Designing a small binder for a Pseudomonas HigB toxin

The binder covers a patch of beta strands on a HigB family toxin from Pseudomonas, part of a type II toxin-antitoxin system. The patch has a hydrophobic middle, with lysines and glutamates around its rim. All structures and binding effects described here are computed estimates, and none has been tested in an experiment.

Target sequence: MKLLGIKKLASLKGESVLIDRWVSSWVSEVTHASWKQANDVSEQFPTVTVVDGELYSFSIERTGIEVWLKIAFAQGIAIITELSRKP

Starting binder, 88 residues: QNNYGFLKDEKSKKEYLEAKKIIEEYLKEKGLPPAKDLEEILIWVYVLYAEGGEGKELAKKAIEILDEILKDSKYRDIVEELKELINQ

In silico complex, binder last:
């Protein structure tokens, strides 16, 4: 997928080794993925939250941090719309 | 009306609708559905740029409008990324 909004993840850099590794792996997996439909996303990331057919939330384990991704399957483009933190 | 919550004044809302119109007139001409929200507009700016020719010119026009209205928003980084691509 072409991934837009990667700079949003820069705010997480150096917060912890766990987060840095997750971000690096996640960006690599997304940019190399060829998702054609919502099921492809869930198969690759079984813990993903499907908000609707186009909007997905990826939780960084035990951090309360979520990465929000909008996916345009027909165009092969994904856009990071938001980072959020749960208390 | 959709996704106006990030726009603070009537001028910005009018400019957003102008940029949206540029994208949606192209989509309508191609028999494609209208863009649902701002993220889809930004995605289409990239797609139009990548197509080149008339698409690239429409992308430039749209991003110049969006740059002004989104500079203090959560979309600033995406707009800057698109501007960098388009102006290369």
């Amino acid at each position: 997928m072409k991934l837009l909004g990667i700079k949003k993840l820069a705010s997480l850099k150096g917060e912890s080794v766990l987060i840095d590794r997750w971000v690096s792996s996640w960006v690599s997996e997304v940019t190399h993925a060829s998702w054609k439909q919502a099921n492809d996303v869930s198969e690759q990331f079984p813990t993903v939250t499907v908000v609707d057919g186009e909007l997905y939330s990826f939780s960084i384990e035990r951090t309360g941090i979520e990465v929000w991704l909008k996916i345009a399957f027909a165009q092969g483009i994904a856009i990071i719309t938001e980072l959020s933190r749960k208390p | 009306q959709n996704n106006y919550g990030f726009l603070k004044d009537e001028k910005s809302k009018k400019e957003y609708l102008e940029a949206k119109k540029i994208i949606e007139e192209y989509l309508k001409e191609k028999g494609l559905p209208p863009a649902k929200d701002l993220e889809e507009i930004l995605i289409w700016v990239y797609v139009l740029y990548a197509e080149g020719g008339e698409g690239k010119e429409l992308a430039k026009k749209a991003i110049e409008i969006l740059d002004e209205i989104l500079k203090d928003s959560k979309y600033r980084d995406i707009v800057e990324e698109l501007k960098e691509l388009i102006n290369q």

The binder presents its second and fourth helices and the loops leading into them. Each variant is built from, and compared with, the best design so far, called the template. Residues belong to the binder unless assigned to the target.

What happens with Leu42 to Pro, Tyr46 to Val, Ile78 to Val and Glu81 to Asn?

Result: The variant is a far poorer predicted binder, and the starting design remains the template. No reliable bound arrangement emerges. The original side chains touch the target's Lys2, Leu4, Ile77 and Ile79, so shortening them probably loosens the fit. Proline may also disrupt the second helix.

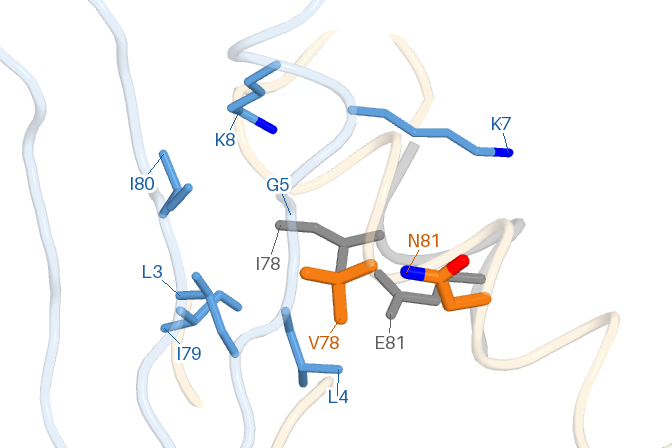
Glu81 to Asn and Ile78 to Val, overlaid on the earlier pose near the target's Leu4, Gly5 and Ile79, with old side chains gray, new ones orange and target residues blue. In every panel, a dashed line is a polar contact in that particular model; the text follows the consensus of the predictions, so the two can differ.

How do Lys36 to Arg and Ala62 to Val fare?

Result: They are predicted to improve binding, and both enter the template. Loop residue 36 keeps its salt bridge to the target's Glu54, which arginine's broad charged group may hold more readily. Residue 62, in the third helix, stays off the interface, though a contribution from it cannot be excluded.

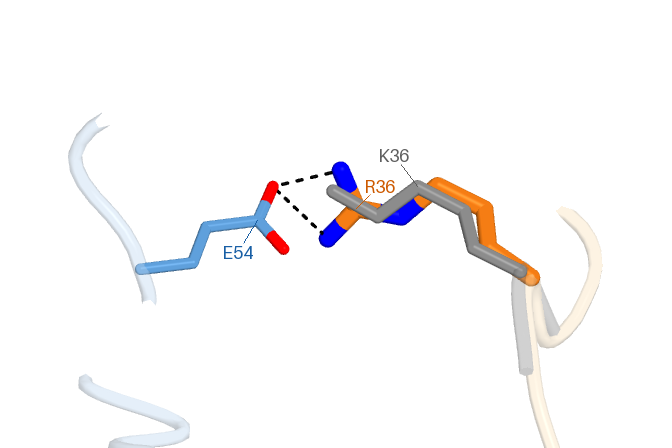
Lys36 to Arg beside the target's Glu54.

What about Glu24 to Asp, Glu39 to Ala, Val47 to Gln and Glu68 to Lys?

Result: The modelled interface improves, and all four are carried forward. In the second helix, residue 39 gives up close contact with the target's Lys70 and Thr81, and residue 47 now only grazes the target's Gln75. Meanwhile, Tyr75 settles against the target's Ile79 and Thr81, perhaps using room freed by alanine. Residues 24 and 68 have no lasting target contact.

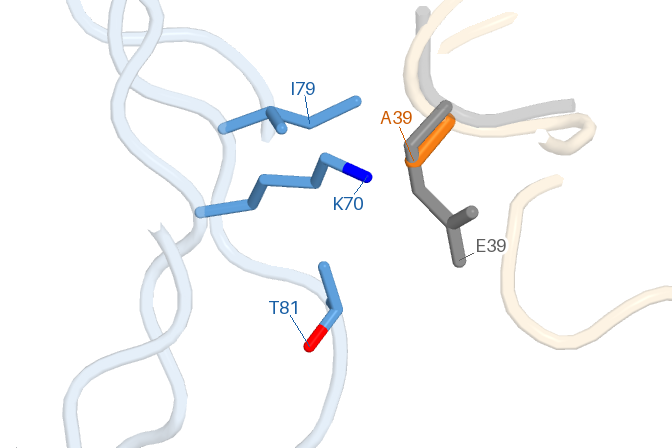
Glu39 to Ala near the target's Lys70, Ile79 and Thr81.

What follows from Lys74 to His and Asp77 to Gln?

Result: Much weaker binding is predicted, so the template stands. Loop residue 74 loses its salt bridge to the target's Glu82, and residue 77, in the fourth helix, loses its own to the target's Lys8. Tyr75 also lifts away. Glu84 gains a bridge to the target's Lys7, apparently too little to compensate.

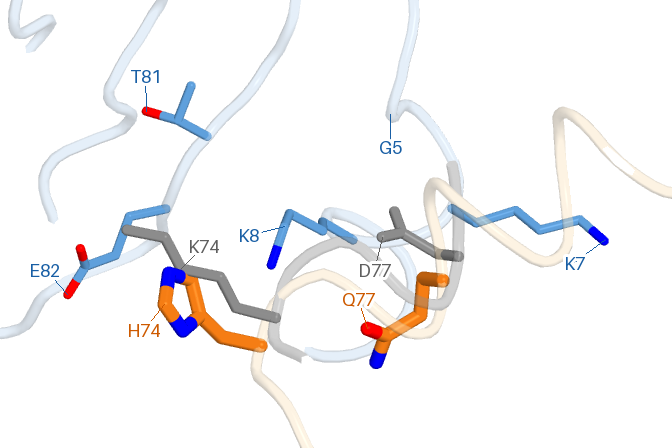
Lys74 to His and Asp77 to Gln with the target's Lys7, Lys8 and Glu82.

Do Ala35 to Pro and Gly55 to Asn make a difference?

Result: This is a better predicted binder and becomes the template. Contacts do not explain it, since neither position steadily touches the target before or after. Proline might stiffen the loop carrying Arg36, and replacing glycine might steady the third helix.

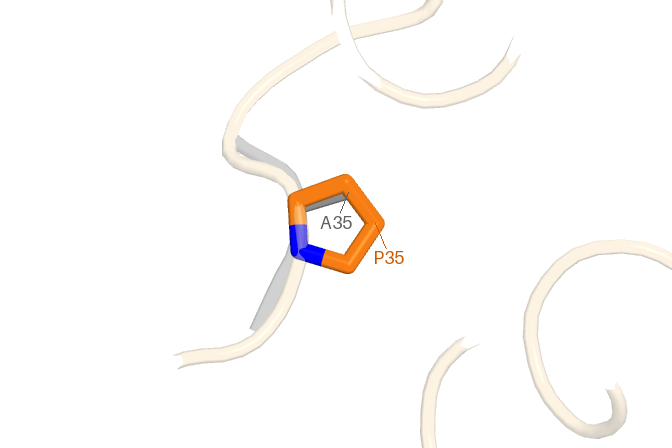
Ala35 to Pro, with no target residue near enough to draw.

What do Glu40 to Tyr, Lys74 to Arg, Tyr75 to Asn and Ile78 to Ser do?

Result: The modelled interface deteriorates sharply, and the variant is dropped. Tyr40 hydrogen-bonds to the target's Glu54 but cannot reproduce glutamate's salt bridge to the target's Lys70. Arg74 preserves lysine's interactions. The small, polar Asn75 and Ser78 give up close contact with the target's Ile79, probably leaving that hydrophobic side chain poorly covered.

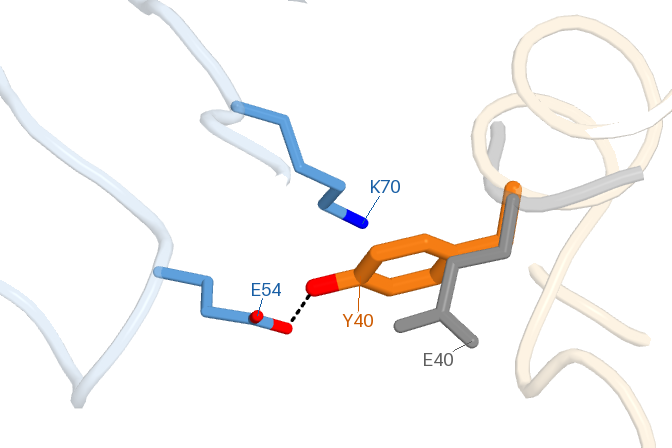
Glu40 to Tyr beside the target's Glu54 and Lys70.

What comes of Arg36 to Met, Glu40 to Ala, Tyr75 to Phe and Asp77 to Arg?

Result: The set is predicted to destabilize the complex greatly and is not kept. Salt bridges to the target's Glu54, Lys70 and Lys8 disappear, and Arg77 brings positive charge toward a lysine. Phe75 leaves the target despite keeping an aromatic ring, though the other replacements could be responsible.

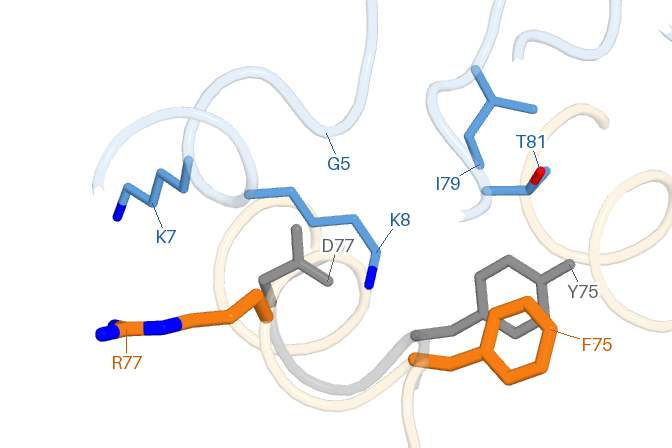
Asp77 to Arg and Tyr75 to Phe near the target's Lys8, Ile79 and Thr81.

How does the binder respond to Tyr46 to Trp and Tyr75 to Pro?

Result: It is predicted to bind far more weakly, leaving the template unchanged. Trp46 still meets the target's Lys2 and Ile77 but misses Leu4 on that surface. Pro75 loses tyrosine's contacts and may reshape its loop, as neighboring Lys74 loses a backbone hydrogen bond to the target's Lys8.

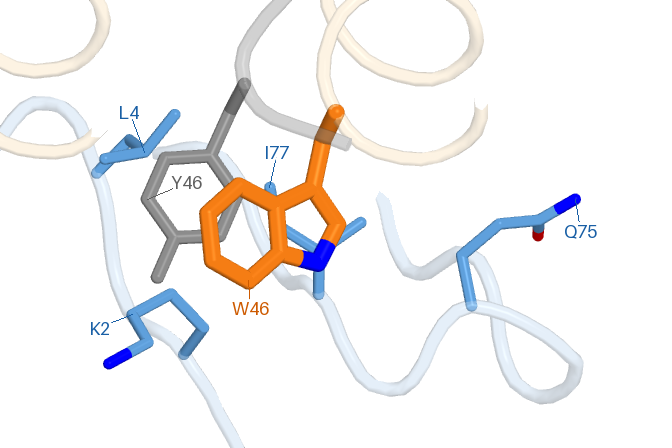
Tyr46 to Trp among the target's Lys2, Leu4, Gln75 and Ile77.

And Arg36 to Gly with Tyr46 to Gln?

Result: The pair is predicted to impair binding, though less severely, and is discarded. Glycine removes the salt bridge to the target's Glu54 and may loosen the loop. Gln46 retains the target's Lys2 and Ile77 but no longer reaches the target's Leu4.

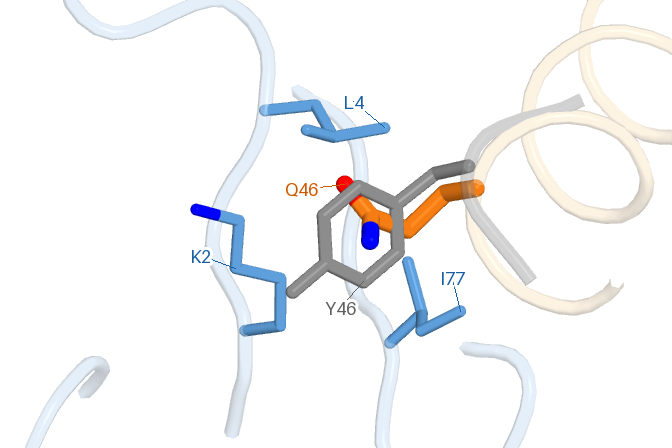
Tyr46 to Gln near the target's Lys2, Leu4 and Ile77.

What is the effect of Ile43 to Leu and Ile78 to Asp?

Result: Predicted binding falls steeply, and neither is retained. The model finds no dependable placement. In the template, Ile43 covers the target's Ala72, Ile77 and Ile79, while Ile78 rests against the target's Gly5 and Ile79. Burying aspartate's charge there seems the likelier problem, although leucine's different branching could matter too.

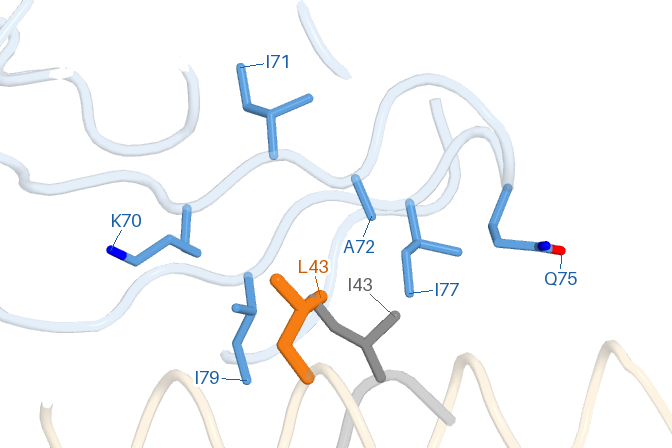
Ile43 to Leu by the target's Ala72, Ile77 and Ile79.

Where do Leu42 to Phe, Ile43 to Val, Gln47 to Trp and Tyr75 to Ala lead?

Result: They give a much poorer predicted binder, and the template holds. Phe42 still touches the target's Ile79, but the shorter Val43 and Ala75 do not. Lys74 also loses its bridge to the target's Glu82. Trp47 leans on the target's Gln75, seemingly a poor exchange for that central coverage.

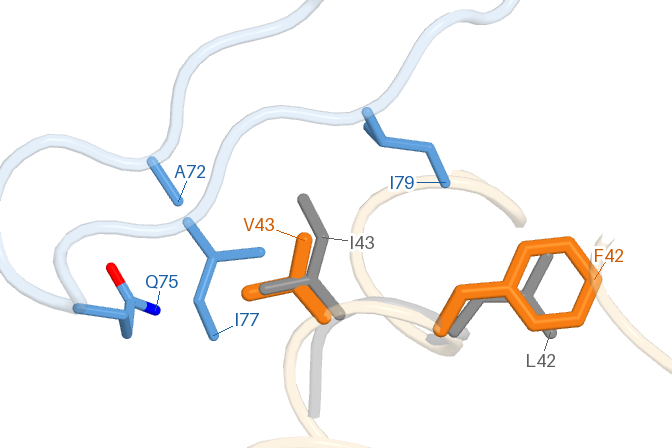
Ile43 to Val and Leu42 to Phe near the target's Ala72, Gln75, Ile77 and Ile79.

What happens with Asp37 to Asn and Ile78 to Phe?

Result: Binding is predicted to suffer badly, so both are set aside. The binder's position becomes uncertain. Asparagine lacks the charge that pairs loop residue 37 with the target's Lys70, and phenylalanine may fit poorly where isoleucine meets the target's Gly5 and Ile79.

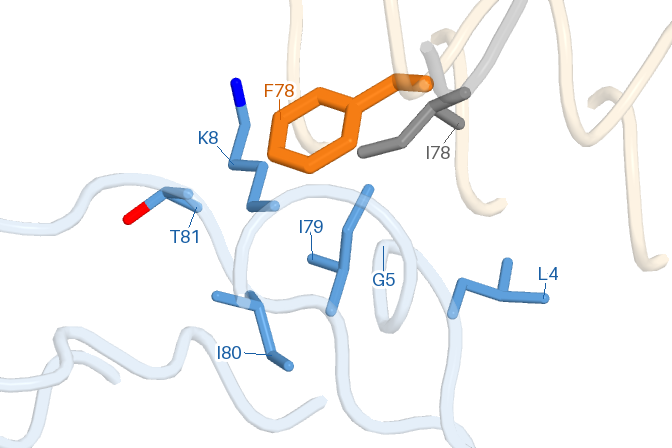
Ile78 to Phe near the target's Leu4, Gly5 and Ile79.

How about Arg36 to Glu, Asp37 to Pro, Tyr46 to Gln and Glu81 to Arg?

Result: The modelled complex is strongly destabilized, and the template stays. No trustworthy binding geometry remains. Glu36 would be expected to repel the target's Glu54, and Pro37 cannot form a salt bridge to the target's Lys70. The other replacements alter both side chains that cover the target's Leu4.

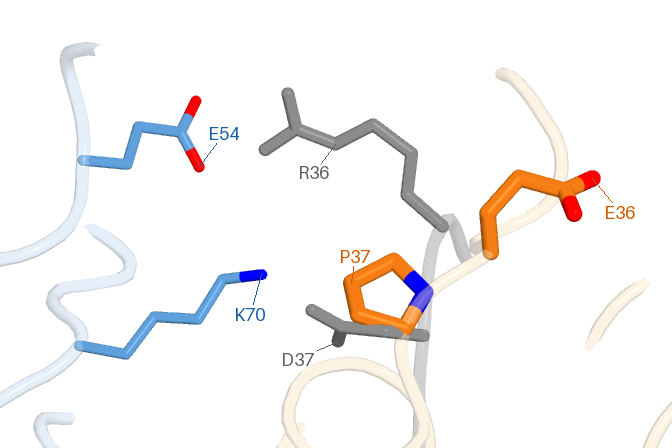
Arg36 to Glu and Asp37 to Pro, overlaid on the earlier pose by the target's Glu54 and Lys70.

What do Arg36 to Lys, Asp37 to Asn, Glu40 to Met and Asp77 to Ser bring?

Result: The variant is predicted to bind much more weakly and is passed over. Neutralizing three acids removes the bridges to the target's Lys70 and Lys8. Lys36 also misses the target's Glu54, which it reaches in the starting design, suggesting that this pairing depends on its neighbors.

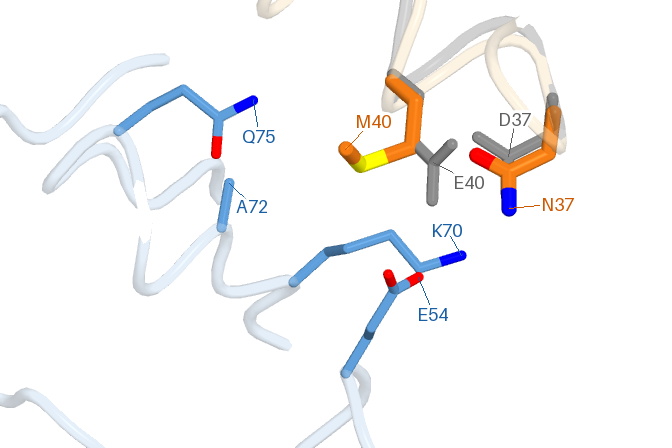
Glu40 to Met and Asp37 to Asn near the target's Glu54 and Lys70.

How do Tyr46 to Met and Glu81 to Ile compare?

Result: The modelled interface deteriorates markedly, and neither is adopted. Met46 keeps all of tyrosine's partners, whereas Ile81 loses both the target's Leu4 and a hydrogen bond to the backbone of the target's Gly5. That points toward position 81, although methionine may also fit less snugly than a ring.

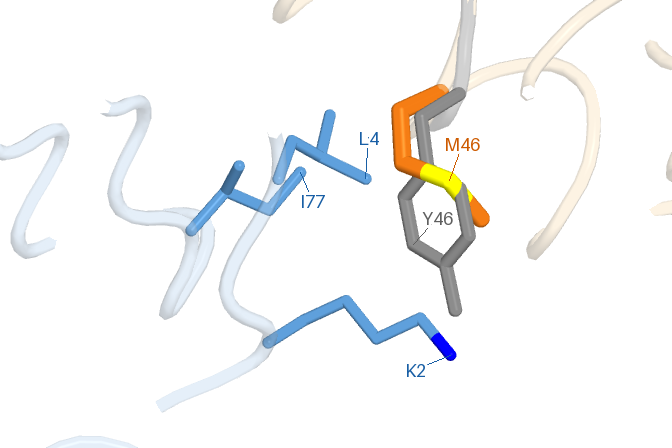
Tyr46 to Met against the target's Lys2, Leu4 and Ile77.

What about Ala39 to Tyr and Leu42 to Tyr?

Result: These are predicted to impair binding heavily, and the template is kept. Both rings touch the target's Ile79, and Tyr39 hydrogen-bonds to the backbone of the target's Thr81. However, Tyr75 leaves the target's Ile79, Trp44 leaves the target's Gln75, and Lys74 loses its salt bridge. The added bulk probably crowds out existing contacts.

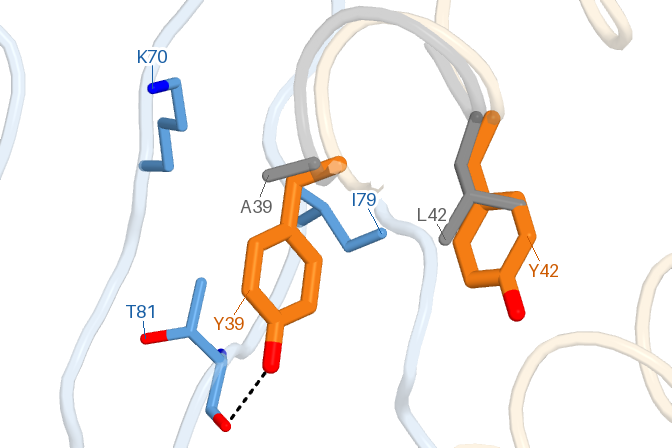
Ala39 to Tyr and Leu42 to Tyr near the target's Lys70, Ile79 and Thr81.

The best design overall is a far better predicted binder than the start, with a confidently modelled interface. It carries Asp24, Pro35, Arg36, Ala39, Gln47, Asn55, Val62 and Lys68.

Final binder: QNNYGFLKDEKSKKEYLEAKKIIDEYLKEKGLPPPRDLAEILIWVYQLYAEGGENKELAKKVIEILDKILKDSKYRDIVEELKELINQ

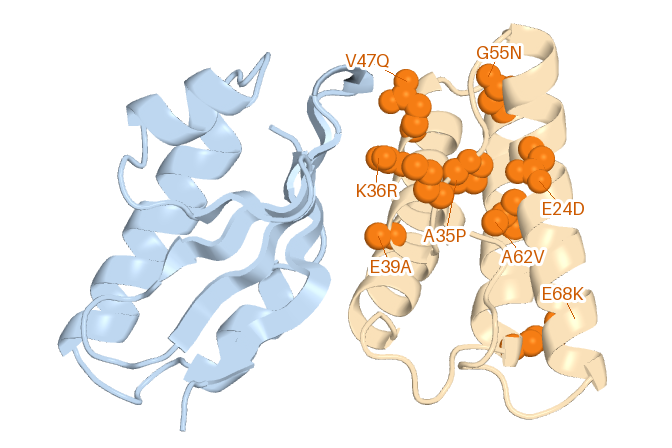
The final complex, with the target pale blue, the binder pale orange and side chains changed from the start as orange spheres.

Because every variant combines replacements, preferences at single positions are inferences. The predictions favor close hydrophobic coverage of the target's Ile79 by Leu42, Ile43, Tyr75 and Ile78, with a small residue at 39 leaving room. Beside that center, they favor Tyr46 across the target's Lys2, Leu4 and Ile77, and Glu81 hydrogen-bonded to the backbone of the target's Gly5.

At the rim, they favor complementary charges: Arg36 for the target's Glu54, Asp37 and Glu40 for its Lys70, Lys74 for its Glu82, and Asp77 for its Lys8. They argue against neutralizing or reversing these charges, shrinking or enlarging the central side chains, putting polar groups at 78, and placing proline at contact positions.